Biochemist: The target is a GAF domain-containing protein from Alphaproteobacteria, possibly just one domain of it: MTPFETCLAALRQPGPPQALFEVVDRALAETVGHKLFTLLYVAPSGKRVKRIYTNMPKEYPVGGYKEITDSPWHQRVIQGRQAWVGHDAKDIAWAFFDHELIVSLGCESAVNVPVIYAGRVLGTLNLLDAAGHYRDSDVTEIEPFAALLIGPFLDAIAADPGHGA

The starting binder is a nanobody: QVQLQESGGGLVQPGGSLRLSCAASGFTISDYMMSWVRQAPGEGREWVSSIFPDSDRTWYADSVKGRFTIARDNVKNTLYLLMDSLKSDDTAVYYCAKGDLGDPFAGPEYWGQGTQVTVSS

Predicted starting complex, target first:
Amino acid sequence: MTPFETCLAALRQPGPPQALFEVVDRALAETVGHKLFTLLYVAPSGKRVKRIYTNMPKEYPVGGYKEITDSPWHQRVIQGRQAWVGHDAKDIAWAFFDHELIVSLGCESAVNVPVIYAGRVLGTLNLLDAAGHYRDSDVTEIEPFAALLIGPFLDAIAADPGHGA
Amino acid sequence: QVQLQESGGGLVQPGGSLRLSCAASGFTISDYMMSWVRQAPGEGREWVSSIFPDSDRTWYADSVKGRFTIARDNVKNTLYLLMDSLKSDDTAVYYCAKGDLGDPFAGPEYWGQGTQVTVSS
């Protein structure tokens, strides 16, 4: 089975969405590769996010809501529904407040792919790795996996009393 | 419910030292990443240091590495920033922050009100 077909099989299984997130994590590691992989839920207002999955829970735990500033990144990814690719450590420093910690983990490039349903960004799928690892063309390979997450994100939004208006 | 109160700022000469404190209430400080962030007049906010939950692992911005030490006292539920060898470039309001800073253009869950540090000759 391809990594994507493995995710489709996992999607059909009973259980909590965490199991699907873990299969998607591994599938993307095989498809494009990553050191850090996270999933962010985006509140309906588009102004707040919450990390709901991480493969590095000591460094980047799941947690409560954080506010997103109005920025070129927010305009592109959340309002504009377009992926963002950071190619090197300078792009990481531009986008991430704690960029020196991120770089110390060996992460100098990133791709943020919005999870989109009915014109609404429900969240983002985020991969980070060494400098030059991601190209704009990787977005096309990642987007099908983001689509698999629509259901779990809708369920997470509906179930979370603190989902942020 | 969550409150962060910074203290310990003041006026100091170059080369001097200060110890900042951040008294936390409404949550257990060791359960969350805690950070110090500073803002100089007319500038954006700059990350200074973080300490990780339950591991004492710490990280520092290059501009302060070797001079500043982040620490916490879990009994007092208080975060500290020990600042040595202070320079004029360290003049800023220093904020205590709850939550990680690892999402693009996203701030922490909560900020304190800040404490002023002024380094002048």

Where does it sit?

Structural biologist: On a site combining hydrophobic residues, including Trp73, Phe96, Phe97 and Leu101, with the basic pair Arg51 and Lys66. The nanobody engages it mainly through CDR3, CDR2 and the framework. Numbering runs sequentially along each chain, without an antibody scheme. All the complexes are modelled, and every binding outcome is predicted from them, not measured.

Biochemist: After P53A, how well does the nanobody bind?

Structural biologist: About as well as before, by prediction. Pro53 in CDR2 only grazes target Lys58, and alanine makes no steady contact, so little seems at stake. The starting design remains the current lead.

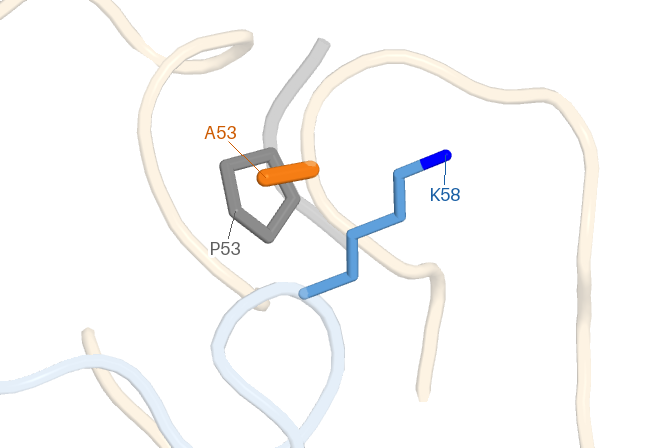
P53A near target Lys58, with the old side chain gray, the new one orange and target residues blue. These views use one predicted model apiece and draw its polar contacts as dashes; the text goes by what most predictions agree on, which may be fewer bonds.

Biochemist: What's the effect of F52V with D100Y?

Structural biologist: Negative, in the prediction. Binder Phe52 rests against target Lys58, Glu59 and Leu101, while Asp100 in CDR3 forms salt bridges with the basic pair. The variant cannot be placed reliably, and neither mutation can be blamed alone.

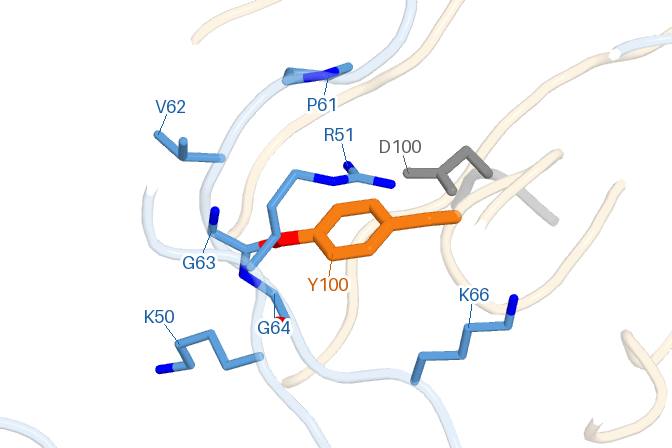
D100Y among target residues including Arg51, Pro61 and Lys66.

Biochemist: Would P104H bind any differently from the current lead?

Structural biologist: Yes, it is expected to bind more weakly. Binder Pro104 nestles against target Trp73, Ala95 and Phe96. The new pose is uncertain, but a larger, polar histidine plausibly suits that hydrophobic patch poorly.

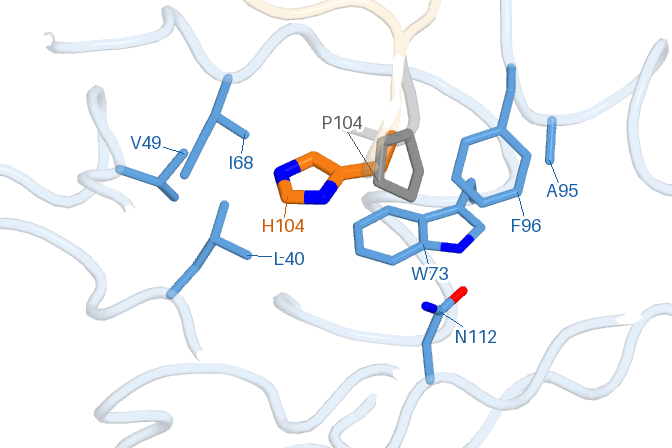
P104H with target Trp73, Ala95 and Phe96.

Biochemist: Briefly, D103I plus F105D, and binding?

Structural biologist: The pair is predicted to impair it. Binder Asp103 bridges to the basic pair and touches target Leu40, while binder Phe105 lies against target Ser71, Trp73, Trp94 and Ala95. No dependable pose emerges, and the two effects cannot be separated.

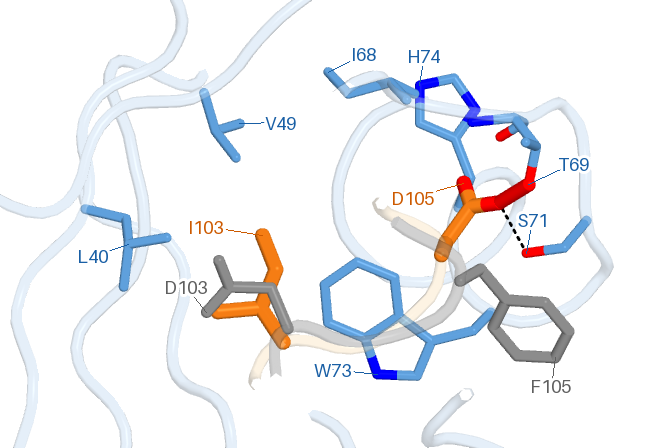
D103I and F105D near target Leu40, Thr69, Ser71 and Trp73.

Biochemist: How well does it bind after D103P?

Structural biologist: Less well, the modelling suggests. Proline cannot replace the aspartate's two salt bridges, and it restricts the backbone. Either could matter, but the new geometry is unresolved.

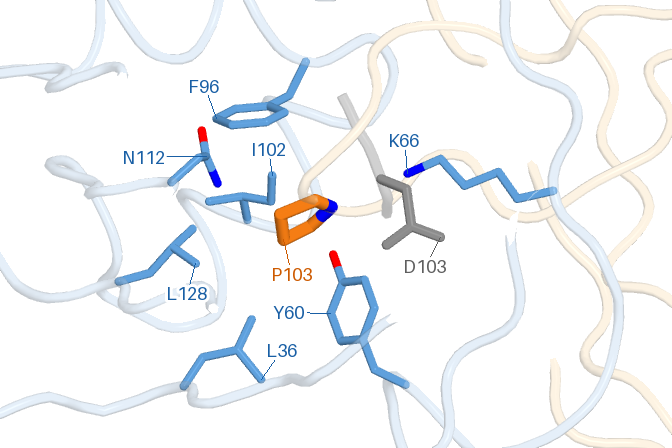
D103P with target Tyr60, Lys66 and Phe96.

Biochemist: And the effect of G102K?

Structural biologist: Computed to be negative. Binder Gly102 lightly brushes target Arg51, Tyr60, Lys66, Phe96 and Asp98. Without a trustworthy pose, I can only infer that lysine crowds this spot or brings unwelcome positive charge toward the basic pair.

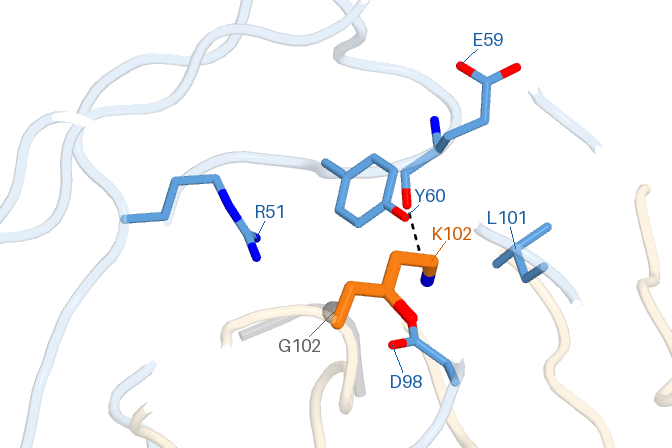
G102K near target Arg51, Tyr60 and Asp98.

Biochemist: Would R57N with P104E change binding?

Structural biologist: Yes, the prediction is weaker binding. Asparagine cannot keep binder Arg57's salt bridge with target Glu59, and glutamate puts charge where proline meets aromatic rings. Either may contribute, and the variant's placement is unclear.

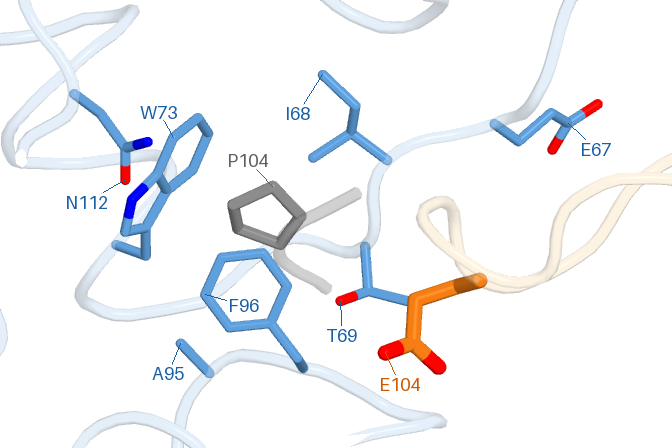
P104E, overlaid on the earlier design's pose, near target Trp73, Ala95 and Phe96.

Biochemist: What do W59Q and E109H together do to binding?

Structural biologist: They impair it, by prediction. Binder Trp59 covers target Leu101 and Ser104, and binder Glu109 hydrogen-bonds to the backbone of target Gly64. Losing either could hurt, but the model is too uncertain to show the replacements' contacts.

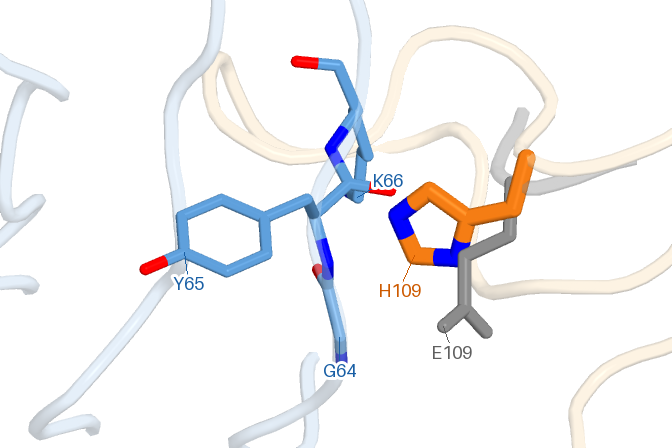
E109H, overlaid on the earlier design's pose, beside target Gly64, Tyr65 and Lys66.

Biochemist: How does binding fare after D100P?

Structural biologist: It is expected to be worse, with no settled pose. Binder Asp100 pairs with both basic residues and also makes a backbone hydrogen bond with target Lys66. Both variants that remove this acid fall behind, consistent with its charge mattering.

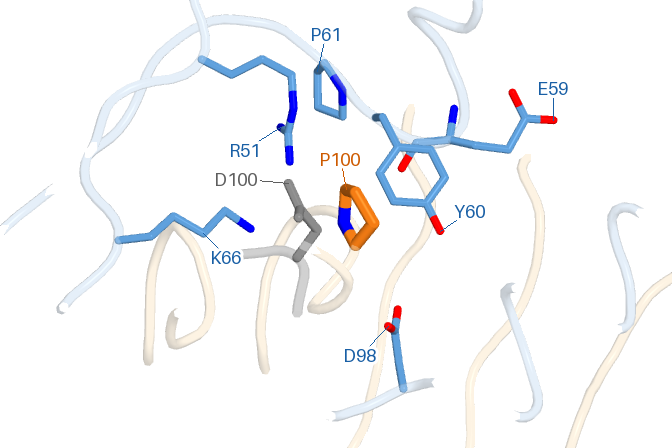
D100P near target Arg51, Tyr60 and Lys66.

Biochemist: What's the effect of E109Q?

Structural biologist: Negative, as modelled. Glutamine is similar in size and could still hydrogen-bond to target Gly64, so the charge may count. With no reliable pose, the contacts don't settle it.

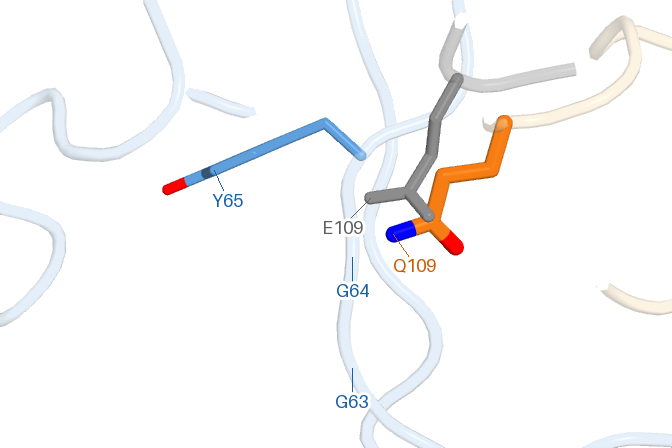
E109Q beside target Gly63, Gly64 and Tyr65.

Biochemist: Would A106H bind any differently?

Structural biologist: Yes, more weakly in the prediction. Binder Ala106 only skims target Lys66 and Glu67. Histidine may be too bulky for this part of the loop, though its position is undetermined.

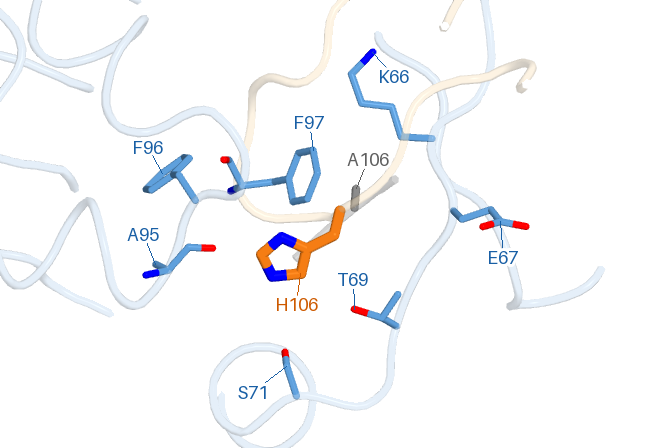
A106H near target Lys66, Glu67 and Thr69.

Biochemist: Briefly, P53A with F105G, and binding?

Structural biologist: A large predicted improvement, and both mutations enter the current lead. Gly105 keeps the backbone hydrogen bonding to target Thr69, but loses the ring's packing and the hydrogen bond to target Ala95. Binder Asp103 gains packing against target Lys66. Since P53A alone is neutral, F105G probably drives the gain. Lost contacts hardly explain it, but glycine may let the loop settle with less strain.

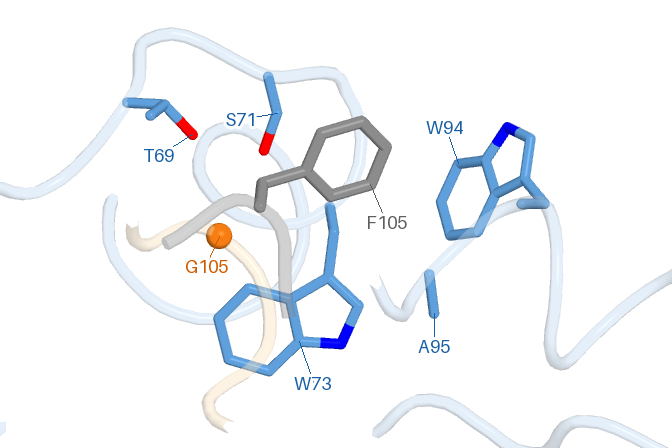
F105G with target Thr69, Ser71, Trp73, Trp94 and Ala95.

Biochemist: How well does that lead bind after M33V?

Structural biologist: Better, by prediction, so the mutation is kept. In CDR1, Met33 touches target Leu101, whereas valine meets target Pro61. Framework Trp47 also gains contact with target Asp98. The compact, branched side chain may let the surfaces fit more closely.

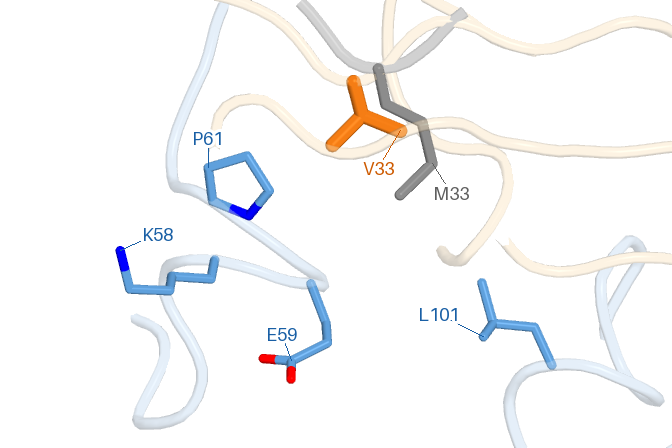
M33V with target Lys58, Glu59, Pro61 and Leu101.

Biochemist: What's the effect of D103E?

Structural biologist: Strongly negative, as computed. Aspartate forms salt bridges with both target Arg51 and Lys66. Glutamate still touches both, and target Leu40, but bridges only to Arg51. The charge is unchanged, so the extra methylene probably misplaces the carboxylate.

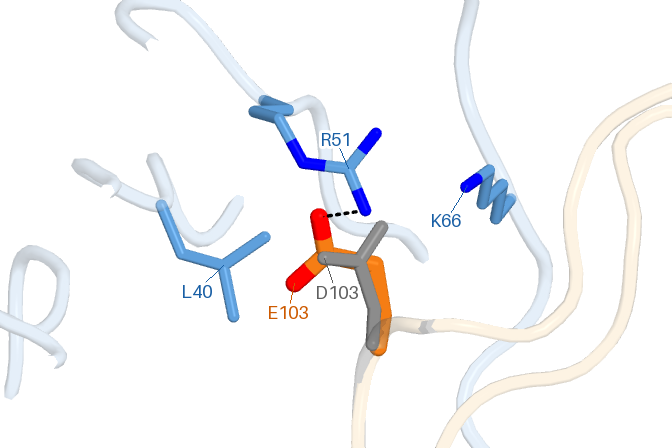
D103E with target Leu40, Arg51 and Lys66.

Biochemist: Would D54G bind differently from the current lead?

Structural biologist: Yes, it is predicted to bind more weakly. Asp54 in CDR2 just reaches target Lys58, and glycine has no lasting contact. Elsewhere, binder Trp59 gains packing with target Leu105, and binder Glu109 loses it with target Lys66. Lost attraction to Lys58 or a looser loop could be responsible.

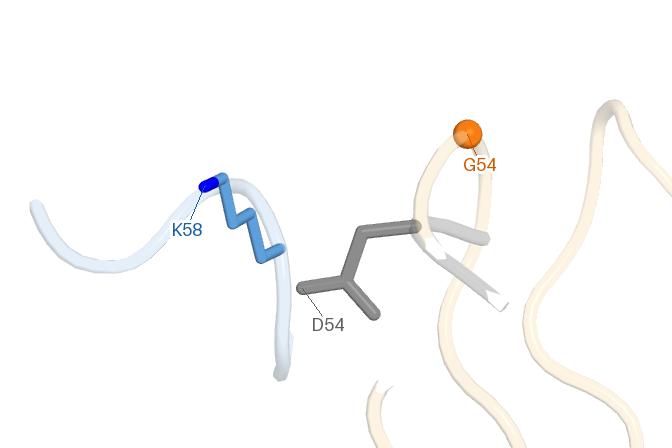
D54G near target Lys58.

Biochemist: And F52M, for binding?

Structural biologist: It improves predicted binding and is kept. Phe52 in the current lead contacts target Glu59 and Leu101, while methionine retains only Glu59. Binder Trp59 and Glu109 show the same contact changes as with D54G, so those alone cannot explain the gain. A flexible side chain may simply fit more easily.

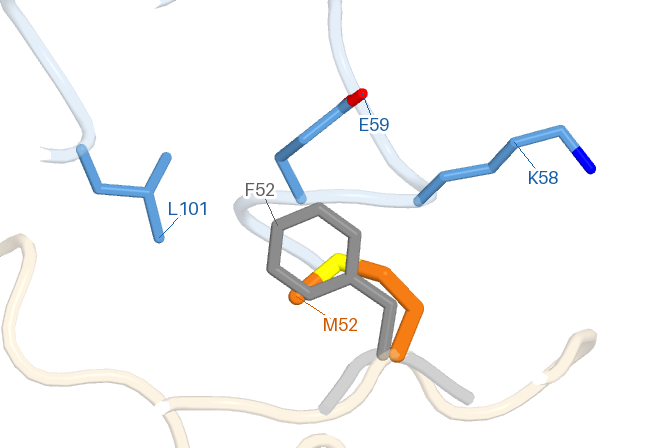
F52M with target Lys58, Glu59 and Leu101.

Biochemist: Which design is best overall?

Structural biologist: The one carrying M33V, F52M, P53A and F105G, predicted to bind far better than the start, with a confidently modelled interface: QVQLQESGGGLVQPGGSLRLSCAASGFTISDYVMSWVRQAPGEGREWVSSIMADSDRTWYADSVKGRFTIARDNVKNTLYLLMDSLKSDDTAVYYCAKGDLGDPGAGPEYWGQGTQVTVSS

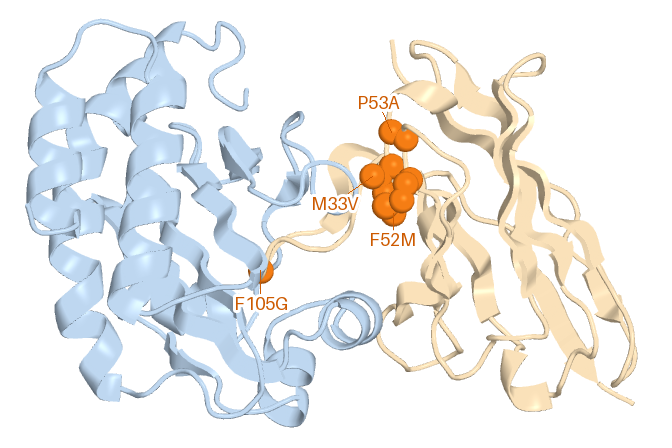
The final complex, with the target pale blue, the binder pale orange and side chains that differ from the start as orange spheres.

Biochemist: So what does this target want from a binder?

Structural biologist: The predictions favor aspartates at binder positions 100 and 103, each bridging target Arg51 and Lys66. At 103, length matters as well as charge. They favor a compact CDR3, with Pro104 against target Trp73 and Phe96, Gly105 and Gly107 bonding backbone to backbone with target Thr69 and Glu67, and Glu109 reaching target Gly64.

Around that loop, the binder's Val37, Arg45, Trp47, Leu101 and Trp111 surround target Phe97, although no variant tests them. Binder Trp59 lies on the target helix bearing Leu101 and Leu105. In the final model, binder Asp54 and Arg57 pair with target Lys58 and Glu59, and valine at binder position 33 and methionine at 52 are preferred to the original residues.

The predictions argue against removing those acids, or putting large or charged side chains at binder positions 102, 104 and 106. Nor do they always reward more contact: at 105, they favor glycine over a well-packed phenylalanine.